# Antibody replacements against a molybdopterin synthase sulfur carrier subunit

The target is the molybdopterin synthase sulfur carrier subunit from Chitinophagaceae.

Target sequence: MQSFFRVKGQMMETTILFFGQLTDITGKSSIVFDTTGIQDTDQLKEKLYETYPALRNSKYIIAIDKELIAQAGKIKPGATIAFLPPFSGG

Starting antibody Fv, numbered sequentially along each chain: VH: EVQLVQSGAEVKKPGESLRISCKGSGYTFTDYWIEWVRQMPGKGLEWMGDIFPGDSYTNYSPSFQGHVTISADKSISTAYLQWSSLKASDTAMYYCAREPYRGIPLLSYWGQGTLVTVSS VL: DIVMTQTPLSLPVTPGEPASISCKSSQSSLLKLLGTFLLTWYLQKPGQSPQLLIYWLNKRASGVPDRFSGSGSGTDFTLKISRVEAEDVGVYYCQNIAPSPFTFGQGTKLEIK

Structure prediction before any mutation:
Amino acid sequence: MQSFFRVKGQMMETTILFFGQLTDITGKSSIVFDTTGIQDTDQLKEKLYETYPALRNSKYIIAIDKELIAQAGKIKPGATIAFLPPFSGG
Amino acid sequence: EVQLVQSGAEVKKPGESLRISCKGSGYTFTDYWIEWVRQMPGKGLEWMGDIFPGDSYTNYSPSFQGHVTISADKSISTAYLQWSSLKASDTAMYYCAREPYRGIPLLSYWGQGTLVTVSS
Amino acid sequence: DIVMTQTPLSLPVTPGEPASISCKSSQSSLLKLLGTFLLTWYLQKPGQSPQLLIYWLNKRASGVPDRFSGSGSGTDFTLKISRVEAEDVGVYYCQNIAPSPFTFGQGTKLEIK
Repeated sequence: MQSFFRVKGQMMETTILFFGQLTDITGKSSIVFDTTGIQDTDQLKEKLYETYPALRNSKYIIAIDKELIAQAGKIKPGATIAFLPPFSGG
Repeated sequence: EVQLVQSGAEVKKPGESLRISCKGSGYTFTDYWIEWVRQMPGKGLEWMGDIFPGDSYTNYSPSFQGHVTISADKSISTAYLQWSSLKASDTAMYYCAREPYRGIPLLSYWGQGTLVTVSS
Repeated sequence: DIVMTQTPLSLPVTPGEPASISCKSSQSSLLKLLGTFLLTWYLQKPGQSPQLLIYWLNKRASGVPDRFSGSGSGTDFTLKISRVEAEDVGVYYCQNIAPSPFTFGQGTKLEIK
């Protein structure tokens, strides 16, 4: 019966990086975000919009562990997720 | 299935107003940017501007700022491109397009185009 | 501002032969943090809307045959078709992300001769 009172799930934390003008929205270039129960970048985005509403209509690209995504990507423990403005010449 | 269906071809005279439409279906219309692209006869593609229909936030290419108006009616999942006073140089094919994932600068879904002819 | 220049503007080819289209930017568009380019290619077949072909330098869009490939570095980018087929006719446009998110080249018309 003692196993029923242990924490069953792991707390999951994800490092999120913001670049360029996105830091004007977040006020930070890096955060450690509670991603417990968050499985993919769609779910992550909706949680981030709760904290940073101006991201909702911002243009950005997403990298998971330095790999750009063009569709929703899975979030694994220990991943680093970068939000970058899609501008060159910067 | 994601579809963008545009209004039909238009034949207009200089000085007339016009609004053309782009209706999105098969997805949550308010969650994705809609881009407008012009193609003049025999010419290439030119980005005109875009809108995020969720809050009607708009961006315009400097070449089109003040020359067209981009808007949306999210209650009917429709984006618009409009002119208050058409010129002969507005004769072109006009496309709406959508990104594959919010904010990504790629055009994965395209409307069929609306041909606008402006002549005396 | 970045200008995208495509060559050739017209490209007649014999079916079964390779084809190569050049796209050059006036300035580097390297995404320095990730060491990559967001250079993209579209195909507009006769009478059709454009379609996404190659994105982010060398990634094929869904349904695009592997005879299409993209490459490049610095300011010079290339689209290659290893064996041209009749269905490949149309106008090919490159796209970069500056100064606007959708900066297009002037297009290369591929035709069967």

All structures and effects described here come from computational assessment of the interface, not from experiments.

## Trial 1: heavy-chain W33D and R102W, light-chain I97W

Combining heavy-chain W33D and R102W with light-chain I97W makes predicted binding much weaker. In the parent, here the starting design, W33 of CDR-H1 rests against target N57 and K59, R102 of CDR-H3 hydrogen-bonds to target Y49, and I97 of CDR-L3 meets target P86 and F87. The variant cannot be placed reliably on the target, and no single replacement can be blamed. The parent stays.

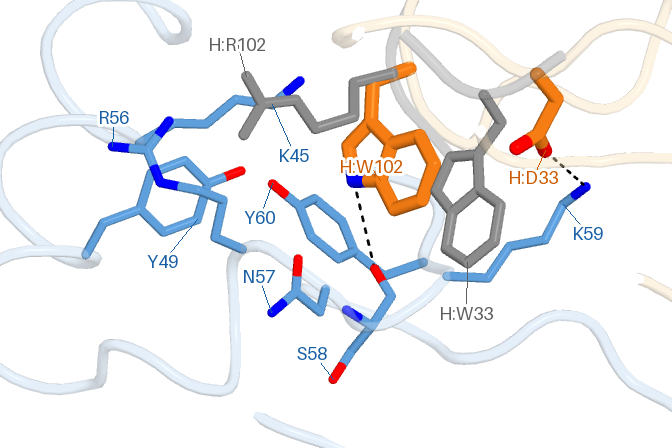
Heavy-chain R102W and W33D near target Y49, N57 and K59, with old side chains in gray, new ones in orange and target residues in blue. Here and below, any dashes link polar atoms that lie close in one sampled model; a bond that most other predictions lack is treated as absent in the text.

## Trial 2: heavy-chain P105L

Heavy-chain P105L, in CDR-H3, leaves predicted binding about the same. Proline touches target P86, while the longer leucine also reaches target K59 and I61. Nearby heavy-chain Y101 and R102 gain some contacts and lose others, so the changes may cancel out. The replacement is not kept.

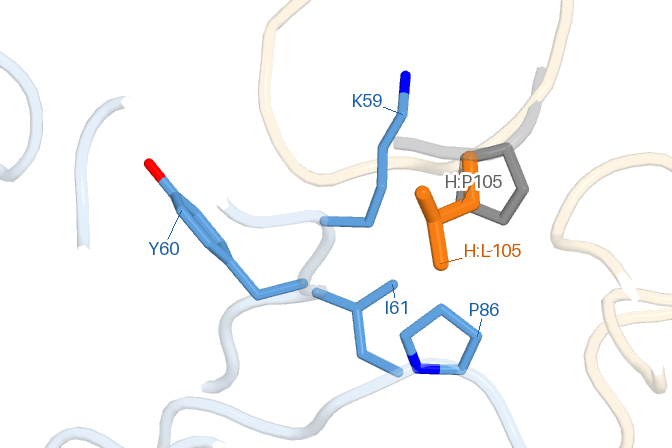
Heavy-chain P105L beside target K59, I61 and P86.

## Trial 3: heavy-chain Y101R

Heavy-chain Y101R is predicted to diminish binding. This CDR-H3 tyrosine hydrogen-bonds to target T41 and D42 and lies against target D42, K45, A70, Q71 and A72. With arginine, no dependable bound structure emerges. A flexible, charged chain is probably a poor substitute for the flat ring and its hydroxyl, and tyrosine remains.

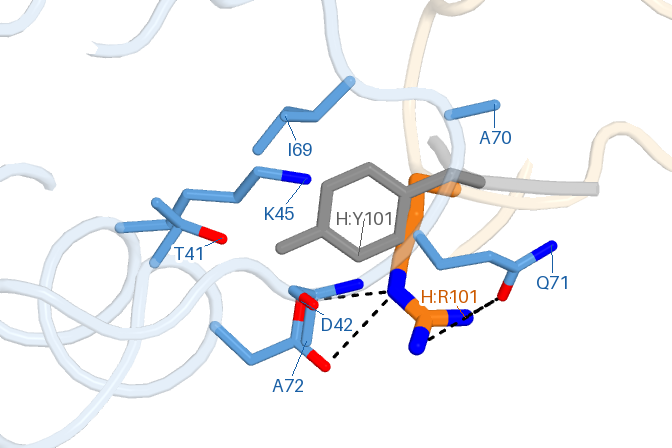
Heavy-chain Y101R among target T41, D42, K45 and A70.

## Trial 4: heavy-chain G103M

With heavy-chain G103M, the antibody is expected to be a much weaker binder. The CDR-H3 glycine only grazes target K59, Y60 and P86, and the variant's placement is uncertain. Glycine fits tight spaces and allows unusual backbone angles, so methionine may crowd the interface or distort the loop. The parent keeps its glycine.

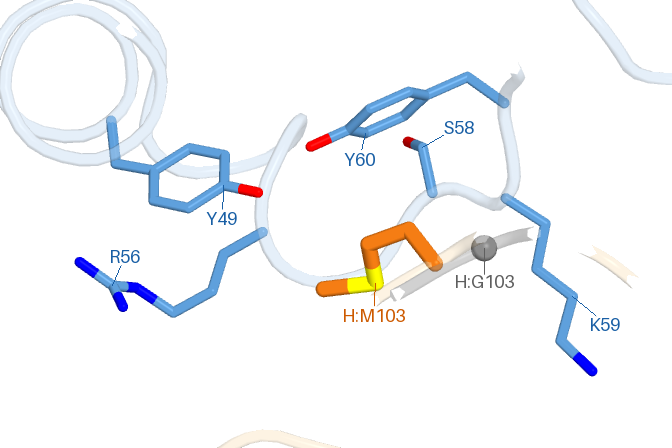
Heavy-chain G103M near target S58, K59 and Y60.

## Trial 5: heavy-chain I104S

Heavy-chain I104S, also in CDR-H3, is predicted to boost binding. Isoleucine leans on target I61, whereas serine merely brushes target I69 and A70. The gains appear among its neighbors: heavy-chain Y101 reaches target I69, and heavy-chain R102 trades its contacts with target Y49 for packing against target Y60 and a hydrogen bond to the backbone of target S58. That arginine's charge also no longer sits close to the like charge of target R56.

A smaller side chain may let the whole loop settle more comfortably. This variant becomes the parent.

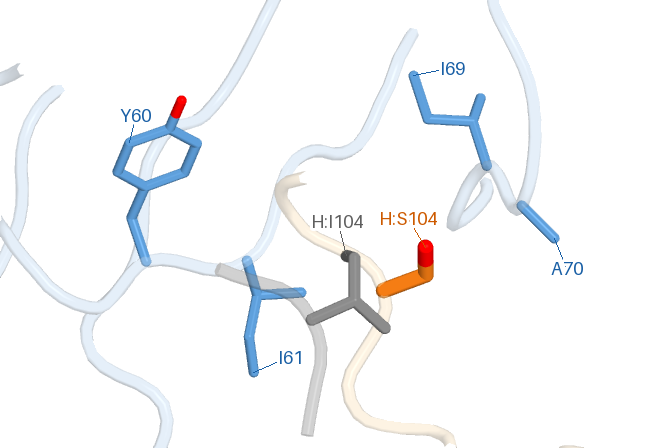
Heavy-chain I104S with target Y60, I61, I69 and A70.

## Trial 6: heavy-chain F52Y

Predicted binding is much weaker after heavy-chain F52Y in CDR-H2. Both rings lie against target R56 and N57, so the local contacts do not explain the drop. Farther away, heavy-chain P105 gains contact with target P86, while heavy-chain G103 loses a backbone-to-backbone hydrogen bond with target I62. Any penalty may therefore be indirect and particular to this parent, which is retained.

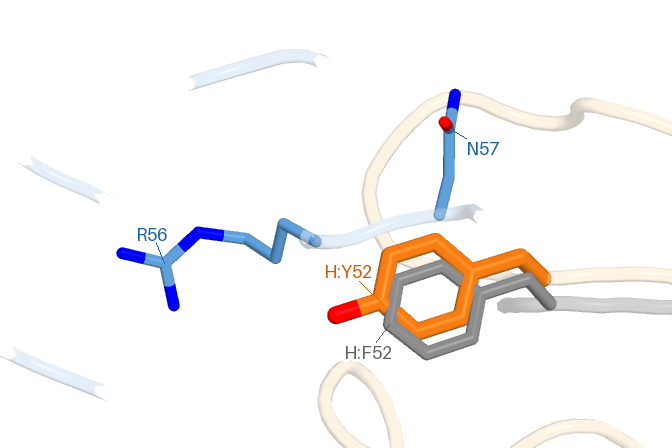
Heavy-chain F52Y against target R56 and N57.

## Trial 7: heavy-chain Y101E, R102K and L106Y

Together, the heavy-chain CDR-H3 replacements Y101E, R102K and L106Y are predicted to diminish binding sharply. In the parent, Y101 makes its broad contact, R102 hydrogen-bonds to the backbone of target R56 and S58, and L106 has no consistent target partner. The variant yields no trustworthy complex. Glutamate could be repelled by target D42, and lysine offers fewer hydrogen-bond donors than arginine, but the effects cannot be separated. None is kept.

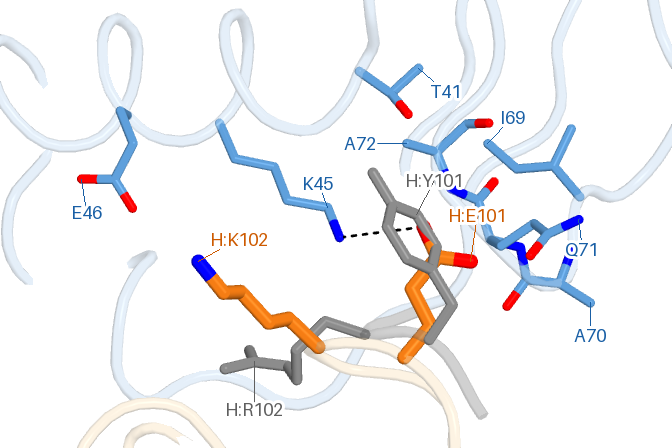
Heavy-chain Y101E and R102K near target T41, K45, E46 and A70.

## Trial 8: heavy-chain P100L, Y101P and S104D

A much weaker binder is expected from heavy-chain P100L, Y101P and S104D. Within the parent's CDR-H3, P100 and S104 touch the target only lightly, around its A70, while Y101 is extensively engaged. The variant's contacts cannot be established. Losing the ring, relocating a proline and adding a charge could each unsettle the loop, and the parent stands.

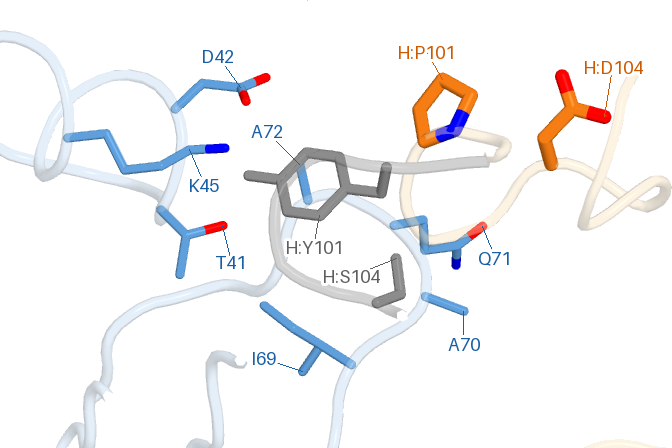
Heavy-chain Y101P and S104D, overlaid on the parent's pose, near target D42, K45, I69 and A70.

## Trial 9: heavy-chain Y57D

Heavy-chain Y57D, in CDR-H2, makes predicted binding far weaker. The tyrosine only skims target N57 in this parent, yet the aspartate variant finds no convincing position on the target. So slight a contact does not explain the loss, although another negative charge near heavy-chain D50 and D55 may be unfavorable. The replacement is dropped.

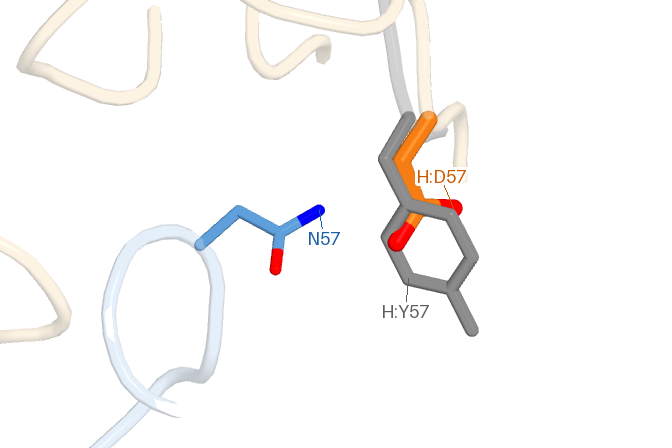
Heavy-chain Y57D beside target N57.

## Trial 10: heavy-chain F52Y and P105L, light-chain L31N

Predicted binding is stronger when heavy-chain F52Y and P105L join light-chain L31N. Heavy-chain Y52 keeps the contacts with target R56 and N57, and heavy-chain L105 spans target I61 and P86, where this parent's proline meets only I61. In CDR-L1, position 31 exchanges a glancing contact with target I61 for one with target L84. Light-chain L34 and P101 lose their packing against target A63 and F87, respectively.

Neither heavy-chain replacement helps alone in the earlier trials, so the benefit may come from the asparagine or from the combination, now alongside heavy-chain S104. All three pass into the new parent.

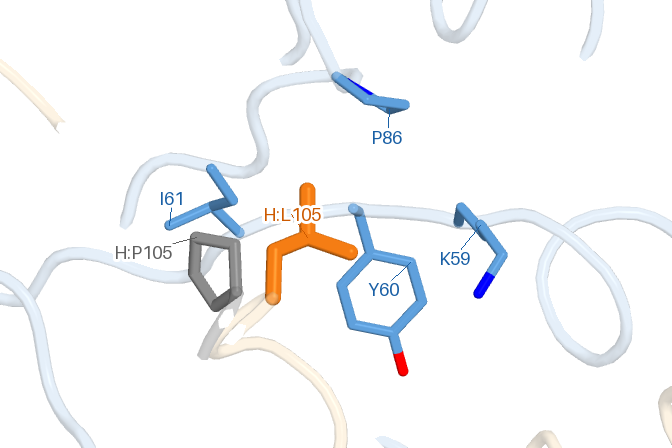
Heavy-chain P105L with target K59, Y60, I61 and P86.

## Trial 11: light-chain F102Y

Light-chain F102Y has no clear effect on predicted binding. Either ring at this CDR-L3 position makes only marginal contact with target K59, and the added hydroxyl gains no hydrogen bond to the target. The parent is unchanged.

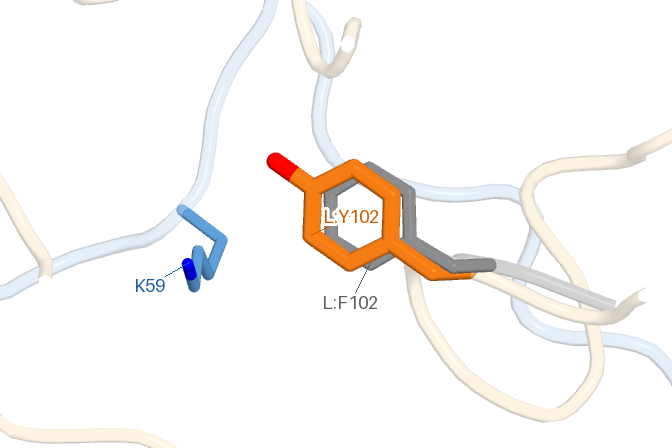
Light-chain F102Y near target K59.

## Trial 12: heavy-chain Y101G, S104N and L105T

Heavy-chain Y101G, S104N and L105T are expected to give a far weaker binder. Glycine removes the side chain that now hydrogen-bonds to target T41, D42 and K45. Asparagine enlarges a lightly touching residue, and threonine offers less nonpolar surface to target I61 and P86. Any of these CDR-H3 changes could contribute, but there is no reliable model of the complex to show how. All are discarded.

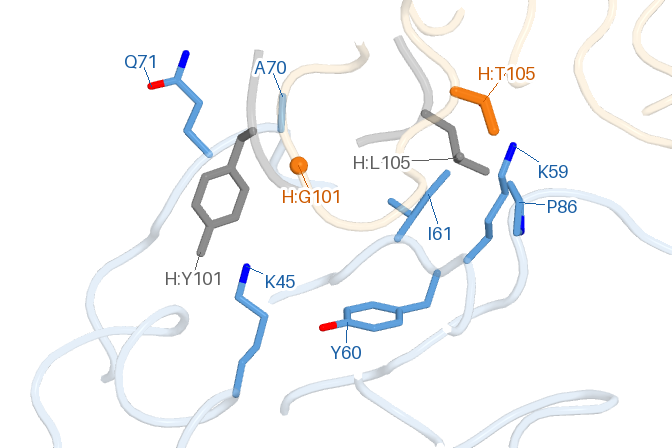
Heavy-chain Y101G and L105T near target K45, I61, A70 and P86.

## Trial 13: heavy-chain Y52F

Restoring phenylalanine with heavy-chain Y52F leaves predicted binding essentially level. The ring still meets target R56 and N57, though light-chain L38 loses contact with target L68. The hydroxyl thus seems dispensable in this parent, which suggests that the gain in trial 10 rests on one or both of the other replacements. Tyrosine stays.

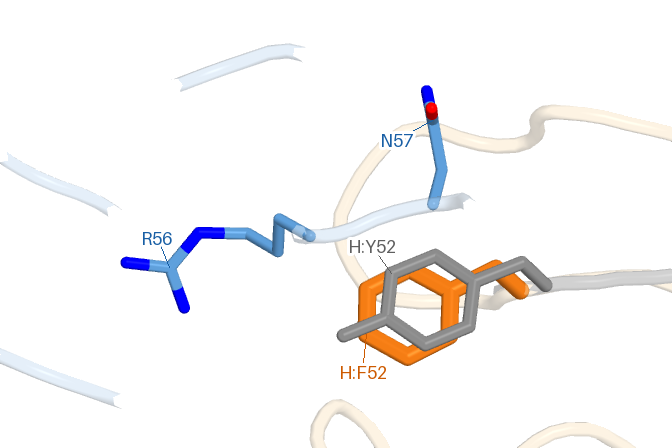
Heavy-chain Y52F beside target R56 and N57.

## Trial 14: heavy-chain Y57K

The antibody carrying heavy-chain Y57K is expected to be a stronger binder. Tyrosine now packs against target N57, and lysine preserves that contact while adding a hydrogen bond to the same residue's backbone. Heavy-chain S104 also settles against target A70.

The new bond plausibly helps, and a positive charge may suit this acidic CDR-H2 loop, which would also fit the poor result with aspartate. This variant becomes the parent.

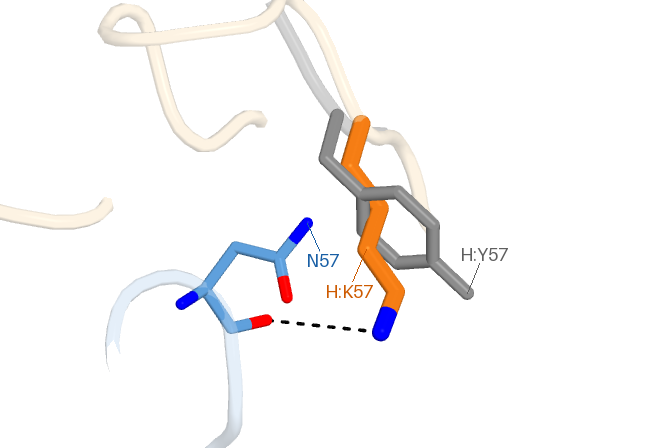
Heavy-chain Y57K next to target N57.

## Trial 15: heavy-chain Y101T

With heavy-chain Y101T, predicted binding is weaker. Threonine still hydrogen-bonds to target D42 and K45, but loses the bond to target T41, and its packing shrinks to target A70 and Q71. Heavy-chain R102 gains packing against target K45, while heavy-chain S104 loses it against target A70. A hydroxyl on a short side chain apparently does only part of tyrosine's job, and the parent is kept.

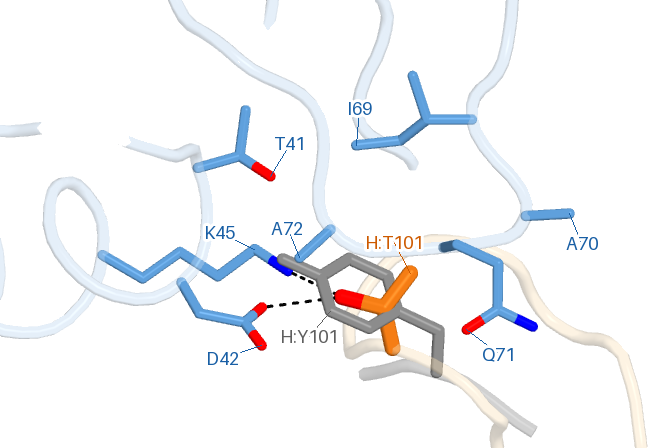
Heavy-chain Y101T among target T41, D42, K45, A70 and Q71.

## Trial 16: heavy-chain W33S and L105I, light-chain Y55I

Heavy-chain W33S and L105I with light-chain Y55I are predicted to diminish binding greatly. In the parent, the tryptophan covers target N57 and K59, the leucine meets target I61 and P86, and the framework tyrosine just reaches target A70. How the variant would sit is unclear. As in trial 1, losing the large tryptophan ring is a reasonable suspect, but neither trial isolates it. None is carried forward.

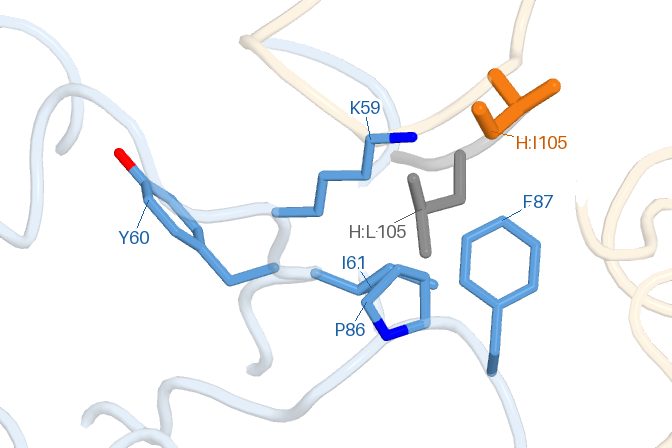
Heavy-chain L105I near target I61, P86 and F87.

## Trial 17: heavy-chain D55R and K57H, light-chain L34F

Predicted binding is much weaker with heavy-chain D55R and K57H plus light-chain L34F. In CDR-H2, arginine gives up aspartate's hydrogen bond to target N57 and brings positive charge close to target R56. Histidine hydrogen-bonds to target N57, but lysine's bond to that backbone is gone.

In CDR-L1, phenylalanine keeps target K66, leaves target L68 and picks up target A63, A82 and L84. Light-chain L33 loses target L84, while other light-chain contacts form. Charge repulsion may outweigh the added packing, though this trial cannot single it out. The parent stays.

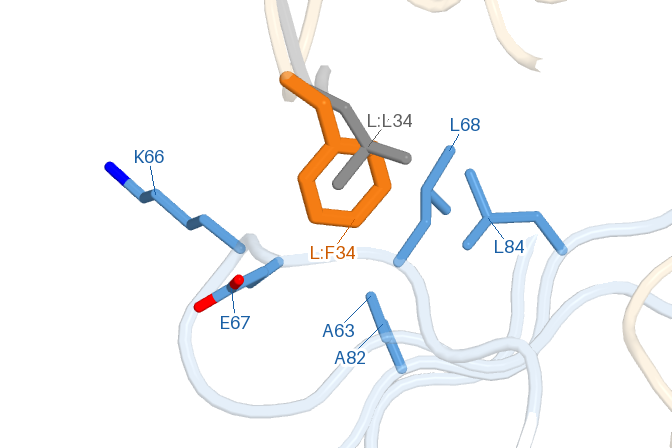
Light-chain L34F among target A63, K66, L68, A82 and L84.

## The final design

The best design is the parent from trial 14, carrying heavy-chain F52Y, Y57K, I104S and P105L and light-chain L31N. Its interface is modelled with confidence, and its predicted binding is much stronger than that of the starting antibody.

Final sequence: VH: EVQLVQSGAEVKKPGESLRISCKGSGYTFTDYWIEWVRQMPGKGLEWMGDIYPGDSKTNYSPSFQGHVTISADKSISTAYLQWSSLKASDTAMYYCAREPYRGSLLLSYWGQGTLVTVSS VL: DIVMTQTPLSLPVTPGEPASISCKSSQSSLNKLLGTFLLTWYLQKPGQSPQLLIYWLNKRASGVPDRFSGSGSGTDFTLKISRVEAEDVGVYYCQNIAPSPFTFGQGTKLEIK

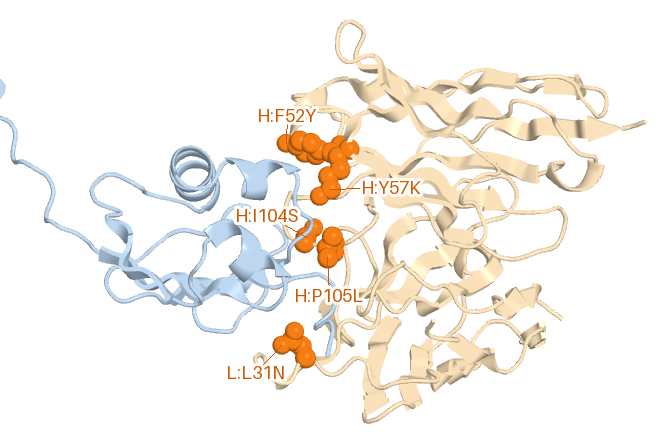
The final complex, with the target in pale blue, the antibody in pale orange and side chains that differ from the start as orange spheres.

## What this target wants from a binder

The predictions favor an interface centered on heavy-chain CDR-H3. Tyrosine at 101 combines hydrogen bonds to target T41, D42 and K45 with broad packing that neither arginine nor threonine is predicted to replace. Heavy-chain R102 and G103 bond to the target's backbone, and a small serine is preferred to isoleucine at 104. Leucine at 105 fits against target I61 and P86, though it shows no gain alone.

Around target N57 and K59, the models support heavy-chain W33, an aromatic ring at 52, aspartate at 55 and lysine at 57, with heavy-chain E35 and D50 forming salt bridges to target K59. Light-chain L33, L34 and W56 supply nonpolar contact across target F19, L84, L68 and I69.

The predictions argue against methionine at heavy-chain 103 and aspartate at heavy-chain 57. Less directly, they warn against removing heavy-chain W33 or placing positive charge at heavy-chain 55, near target R56. They also favor judging each replacement in context, since heavy-chain Y52 is costly in one parent and neutral in another.